The starting design was an 87-residue minibinder directed at a bacterial SRPBCC domain-containing protein.

Target sequence: MVDVTTSVARLPNQANRPDRCPPRKCCGTSRKPGSRLSPDCKLMISREFIIRTNPVDINASNEVVWTVLTDIEKYGEWNPFTSKIRTDFAIGSPVNLLVRMGPIKFGITERLCAFENPCLIAWEKRFGAHWLLFAKREQHLEHVDNTSCRYYNIDKLTGLLAPIVYCCFAGYMRRGFNDVAKGLKMQAEAI

Starting binder sequence: GDDLDDDDLSEEEKAAILKLQDEYGDVIAKLAKKAAKKAEKKAAKAAEEDPEAGEPKSMEVDPPKNPTMRKFVKFQANLLLVLNYLN

Co-folded model of the target and the binder:
């Protein structure tokens, strides 16, 4: 219980409570170089730009839906946003993705940062430096009962470039993530 | 058809992107050109050392028929090229 609230805590696999680890405990922030950024710049860098899907109820268990999410060979059958994925699902390892944002298709490599079977998979990317642009995408499966679950996706952008990237791509991402949720539901319910 | 591209973005989103294109389009295009040259050199070296490494690095753009939308999508593609360079 206590460990889930520390800076490096992992959640126990048995709890269905939201006693997931809050942010890590504070370490000293003693001698740091003075920031040359204005207070308004610092506020802009820390601001989160969030793309959140509407939750989708799926008539399949967490375990069945998790099987679809982790069957990387079949992503192209159901996922119009990510048609190809390569990963070994090890924390900290690369996640290679072929992504479609509207008329643009491109490859990108991110880093797996959470893999909690059967409820959470997340990956993140630092573009240059954390203060410049950082993106984290989380896919959540909430347990409902033994034959159903709820899926939702959260993507967070922070850093100096986040407002521009959000302005430019959030519409495509919102549409794309909703299409993922729909495709996941259809694929899982067909099993 | 052509209306599917318009369904991806609201009119407010399109207006905001046009403003960004007007303000930053030339700078982003110049940086994207540099980024594309560096990516091309990296891909050539990687293929020479490990031809099997095979990550898709190319960007494909399905250009809309509308010329205004074509410039719009070009700006977005250029921004993605710049972002990939920052890696």
């Amino acid at each position: 219980m206590v460990d889930v609230t520390t800076s490096v805590a992992r959640l126990p696999n048995q709890a269905n409570r939201p006693d997931r680890c809050p942010p890590r405990k504070c370490c000293g922030t003693s001698r740091k170089p003075g920031s040359r950024l204005s207070p308004d710049c610092k506020l802009m860098i820390s601001r989160e730009f969030i793309i959140r899907t509407n939750p989708v109820d799926i008539n399949a268990s967490n375990e069945v839906v998790w099987t679809v999410l982790t069957d990387i060979e079949k992503y192209g059958e159901w996922n119009p946003f990510t048609s190809k994925i390569r990963t070994d699902f090890a924390i900290g390892s690369p996640v290679n993705l072929l992504v479609r944002m509207g008329p643009i298709k491109f490859g990108i490599t991110e880093r797996l940062c959470a893999f909690e079977n059967p409820c959470l998979i997340a990956w993140e990317k630092r573009f240059g430096a954390h203060w410049l642009l950082f993106a984290k995408r989380e896919q959540h499966l909430e347990h409902v009962d033994n034959t159903s679950c709820r899926y939702y996706n959260i993507d967070k952008l922070t850093g100096l470039l986040a407002p521009i990237v959000y302005c430019c791509f959030a519409g495509y991402m919102r549409r794309g993530f909703n299409d993922v949720a729909k495709g996941l539901k259809m694929q899982a319910e067909a099993i | 058809g052509d209306d599917l591209d318009d369904d991806d973005l609201s009119e407010e989103e399109k207006a905001a992107i046009l403003k960004l294109q007007d303000e930053y389009g030339d700078v982003i295009a110049k940086l994207a050109k540099k980024a594309a040259k560096k990516a091309e050199k990296k891909a050539a070296k990687a293929a020479e050392e490990d031809p099997e490494a095979g990550e898709p690095k190319s960007m494909e753009v399905d250009p809309p028929k509308n010329p205004t939308m074509r410039k719009f999508v070009k700006f977005q593609a250029n921004l993605l090229l710049v972002l990939n360079y920052l890696n």

All structures and binding outcomes described here were computed, not measured. The binder's fourth helix lay across a largely hydrophobic surface, with Q76, L79, L80 and L83 meeting target residues that included I104, F106, F127, F169 and Y172. Beside it, binder residues M59 to D62 ran along target P103 to F106. I17 and L20 of the second helix rested near target C167, while binder D8 and E13 formed salt bridges with target R175 and R174, respectively. This was the initial working design, the best so far against which a variant was compared.

## Round 1: L80R

L80R was predicted to bind much worse. The leucine, on the fourth helix, had nestled against target I104, F106 and F169, and with arginine the binder could not be placed reliably. This nonpolar patch probably offered nothing to offset burying a charge.

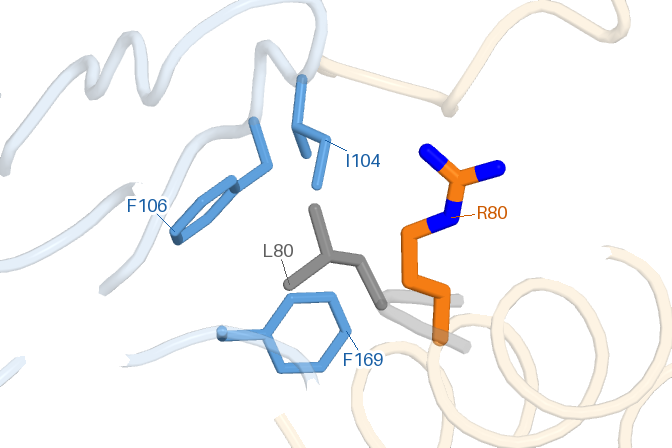
L80R beside target I104, F106 and F169, with the old side chain in gray, the new one in orange and target residues in blue. These views use one predicted model apiece and draw its polar contacts as dashes; a bond that most other predictions lack is treated as absent in the text.

## Round 2: M59A+F75Y

The modelled interaction became much weaker with M59A+F75Y. Alanine lost the methionine's contacts with target I104 and F106, tyrosine still touched target C168, and the binder sat differently. Lost packing along the strand is a plausible cause, but neither substitution was tested alone.

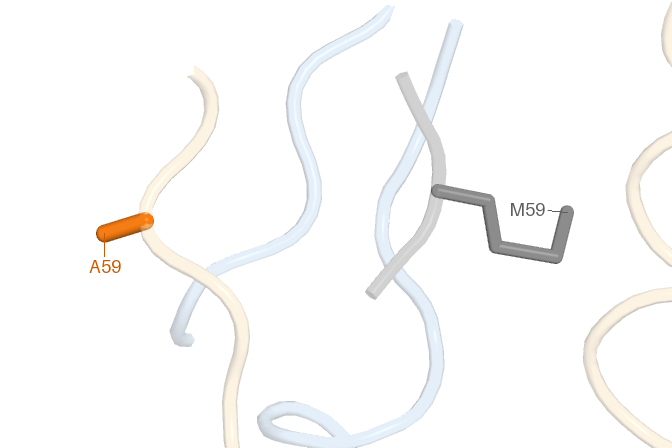
M59A, with the old binder superimposed on the new pose.

## Round 3: L80A

L80A was predicted to be very harmful. No dependable binding arrangement emerged, probably because a methyl group could not fill the space leucine had occupied against target I104, F106 and F169.

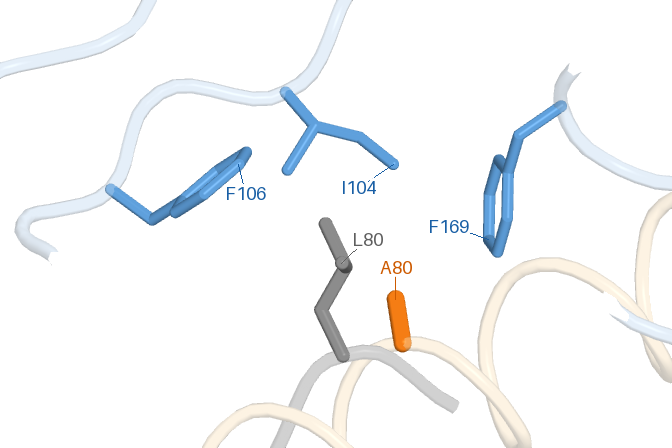
L80A with target I104, F106 and F169.

## Round 4: L80Y

L80Y left predicted binding about the same and was not kept. Of leucine's partners, tyrosine retained only target F106, but it added a hydrogen bond to the backbone of target G107. Nearby, binder Q76 gained contact with target I104 and lost its hydrogen bond to target Y172. Position 80 appeared to need a bulky, uncharged side chain.

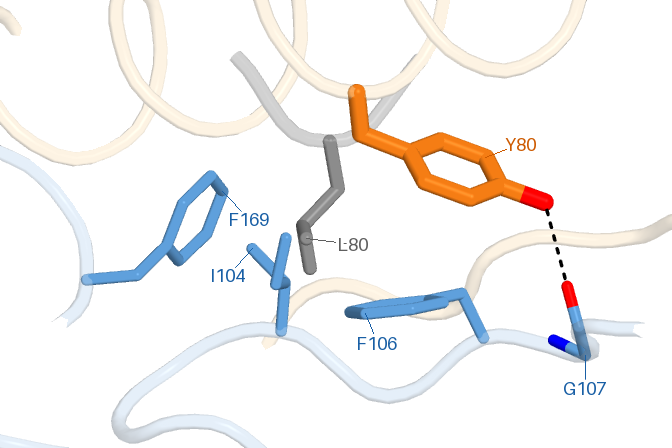
L80Y with target I104, F106, G107 and F169.

## Round 5: L86A

L86A was predicted to be harmless but brought no gain, so leucine stayed. Alanine gave up contacts with target F127 and L132 and a backbone hydrogen bond with target G128, suggesting that these interactions near the binder's C-terminus contributed little.

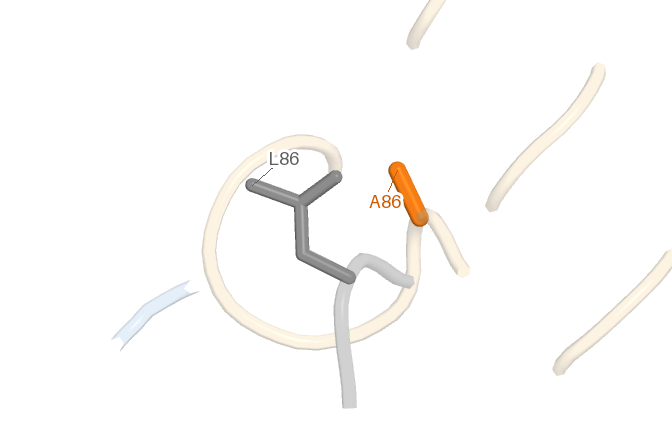
L86A, with the old binder overlaid on the new pose.

## Round 6: L83H+N87D

With L83H+N87D, the binder was predicted to bind far more weakly. L83 had lain against target F127 and L133, and N87 had hydrogen-bonded to target K125, whereas the variant's placement was uncertain. Polar histidine may have suited the hydrophobic site poorly, although this round could not separate the substitutions.

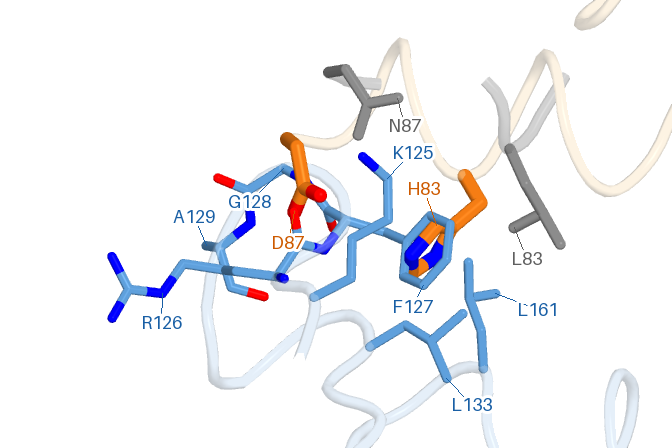
L83H+N87D laid onto the earlier pose, with target K125 to A129, L133 and L161.

## Round 7: N87D

N87D alone made little difference to predicted binding and was not adopted. The hydrogen bond to target K125 became a salt bridge. This tolerance pointed to L83H, alone or in combination, as the likely problem in the previous round.

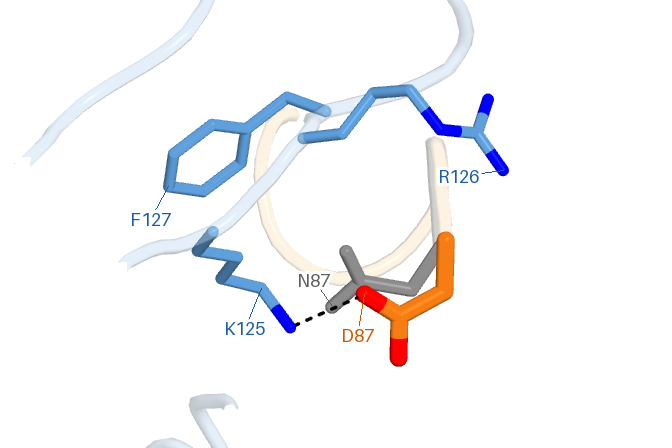
N87D with target K125, R126 and F127.

## Round 8: D62Y

The modelled interaction was essentially unchanged by D62Y, and the starting design remained the working design. Tyrosine preserved the loop's backbone hydrogen bond with target P103 and added packing against target R100 and P103. Binder N84 also gained a hydrogen bond to target G107, so extra contacts did not guarantee an advantage.

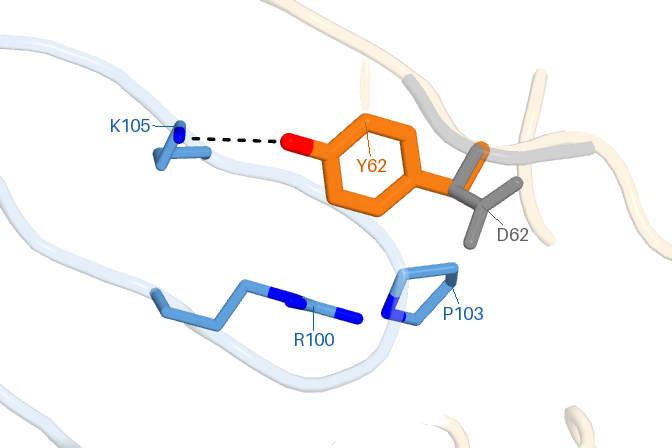
D62Y with target R100, P103 and K105.

## Round 9: E23K

E23K was predicted to bind better and entered the working design. Neither glutamate nor lysine at this second-helix position touched the target consistently, so the contacts did not explain the benefit of reversing the charge.

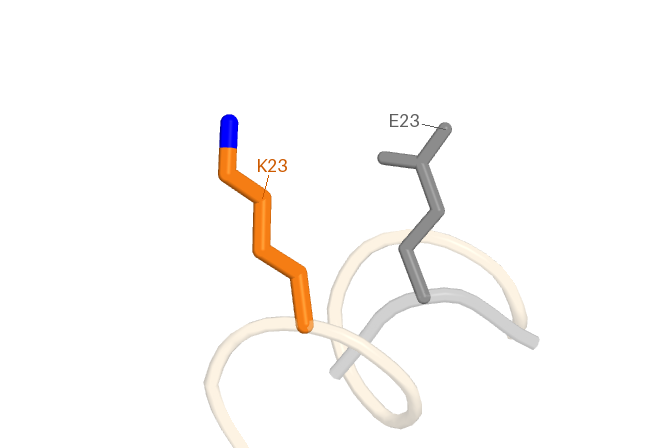
E23K on the binder, with no target residue near enough to show.

## Round 10: F72M

F72M was predicted to be helpful and was carried forward with E23K. Both side chains, on the fourth helix, only grazed target Y172. Binder D8 gained packing against target R175, while binder Q76 lost packing against target C168. Flexible methionine may have let its neighbours settle differently, but the cause was unclear.

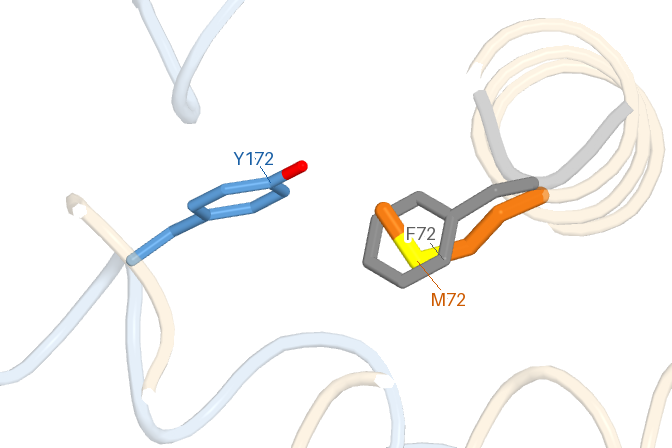
F72M with target Y172.

## Round 11: E60D

Predicted binding held steady with E60D, which was not retained. This strand residue kept its backbone hydrogen bond with target K105, an interaction that does not directly involve the shortened side chain.

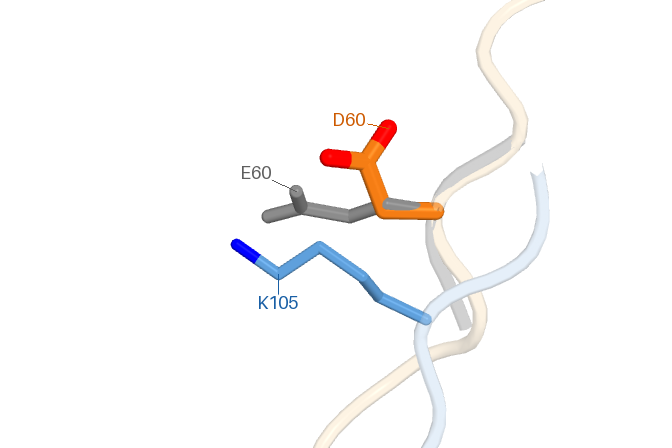
E60D with target K105.

## Round 12: I17E

I17E made the modelled interaction much weaker. Isoleucine had covered target C167 and C168, whereas glutamate reached only C168, and binder D8 lost contact with target Y172. A new salt bridge between binder D62 and target R100 did not compensate. A carboxylate was probably a poor match for these weakly polar cysteines.

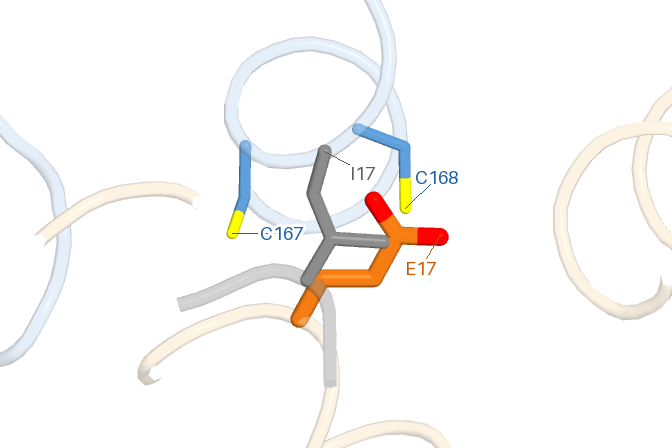
I17E with target C167 and C168.

## Round 13: Q76Y

Q76Y was predicted to bind far worse. Glutamine had fitted against target F169 and Y172 while hydrogen-bonding to Y172 and the backbone of target C168. With tyrosine, no convincing complex was obtained, perhaps because the rigid ring could reproduce neither the amide's fit nor its bonding.

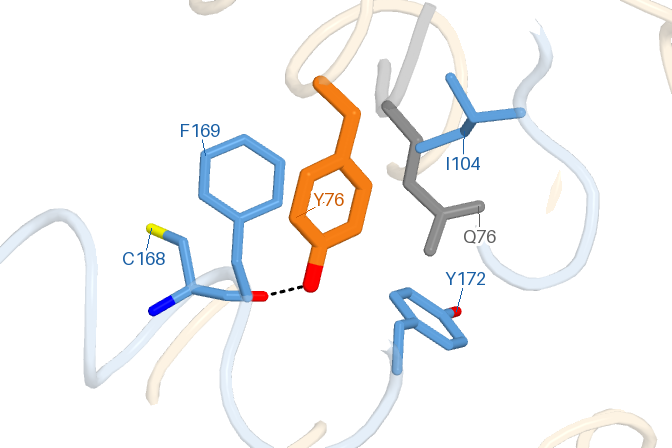
Q76Y with target I104, C168, F169 and Y172.

## Round 14: P56F+K57F

P56F+K57F was predicted to bind more tightly, and both substitutions joined the working design. Where proline in the third helix had made no lasting contact, F56 lay against target K84, R86, N96 and L97 and formed a backbone hydrogen bond with target I108. Position 57 only brushed target G107, before and after.

Binder D50 gained a salt bridge with target R86, and binder E52 with target K84 and R86, although binder L20, F75 and L79 lost packing at target I164 or C168. The contacts suggested a larger role for F56, which supplied both a ring and the backbone NH that proline lacks, but no variant isolated it.

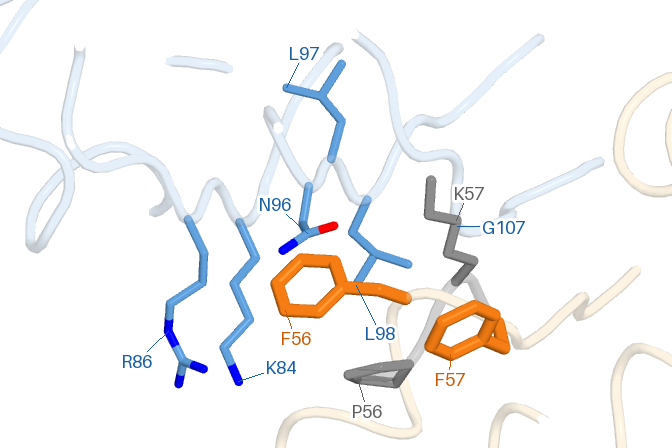
P56F+K57F with target K84, R86, N96, L97, L98 and G107, the old binder superimposed on the new pose.

## Round 15: E60N

E60N was predicted to be harmless, with no gain, and glutamate stayed. The backbone hydrogen bond with target K105 persisted, suggesting that the strand pairing did not require a negative charge here.

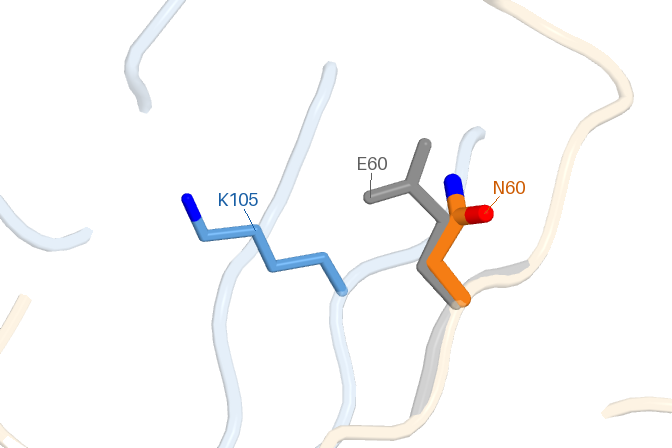
E60N with target K105.

## Round 16: L4Y

L4Y was predicted to bind about as well as the working design and was set aside. Leucine in the first helix had only skimmed target R175, while tyrosine met target P103 instead. Neither contact appeared important.

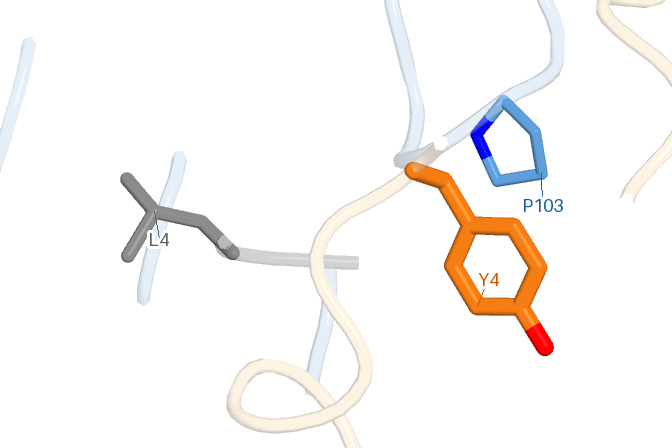
L4Y with target P103, the old binder overlaid on the new pose.

## Round 17: E60Q+Q76W

E60Q+Q76W was predicted to be very harmful. Q60 maintained the backbone bond with target K105. W76 touched target V165 and F169 but lost the hydrogen bonds to target C168 and Y172, and binder D8 and L9 also lost contact with Y172. Earlier results at both positions made Q76W the likelier cause, though it was not tested alone.

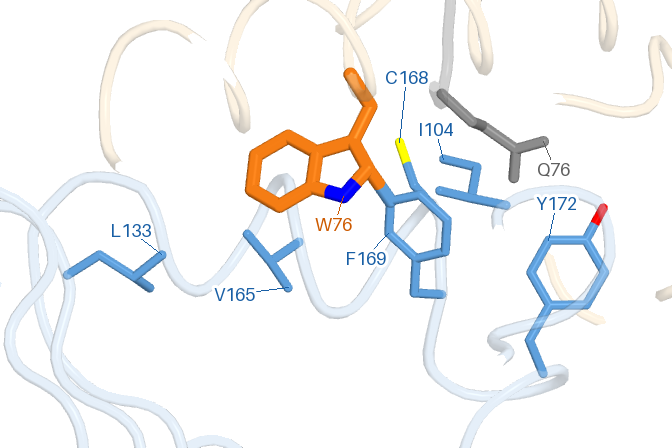
Q76W with target I104, L133, V165, C168, F169 and Y172.

## The final design and what the predictions favor

The best design carried E23K+P56F+K57F+F72M and was predicted to bind far better than the start, with a confidently modelled interface.

Final binder sequence: GDDLDDDDLSEEEKAAILKLQDKYGDVIAKLAKKAAKKAEKKAAKAAEEDPEAGEFFSMEVDPPKNPTMRKMVKFQANLLLVLNYLN

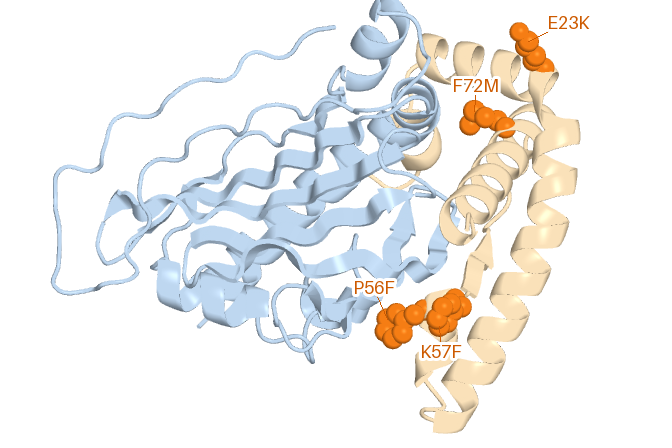
The final complex, with the target in pale blue, the binder in pale orange and side chains that differ from the start as orange spheres.

The predictions favored a hydrophobic core built on a large, uncharged side chain at binder position 80, either leucine or tyrosine, next to target F106. They also favored isoleucine at 17 against target C167 and C168, and glutamine at 76 bonding to target C168 and Y172. Nonpolar M59 and L83 probably supported this core, though that evidence came from paired substitutions.

Around the core, the preferred binder paired its backbone with the target from P103 to I108 and presented aromatic F56 and acidic D50, E52 and E55 to the area around target K84 and R86. Binder K23 and M72 were favored for less clear reasons, and positions 4, 60, 62, 86 and 87 tolerated changes. The predictions argued against arginine or alanine at 80, a negative charge at 17 and large aromatic rings at 76.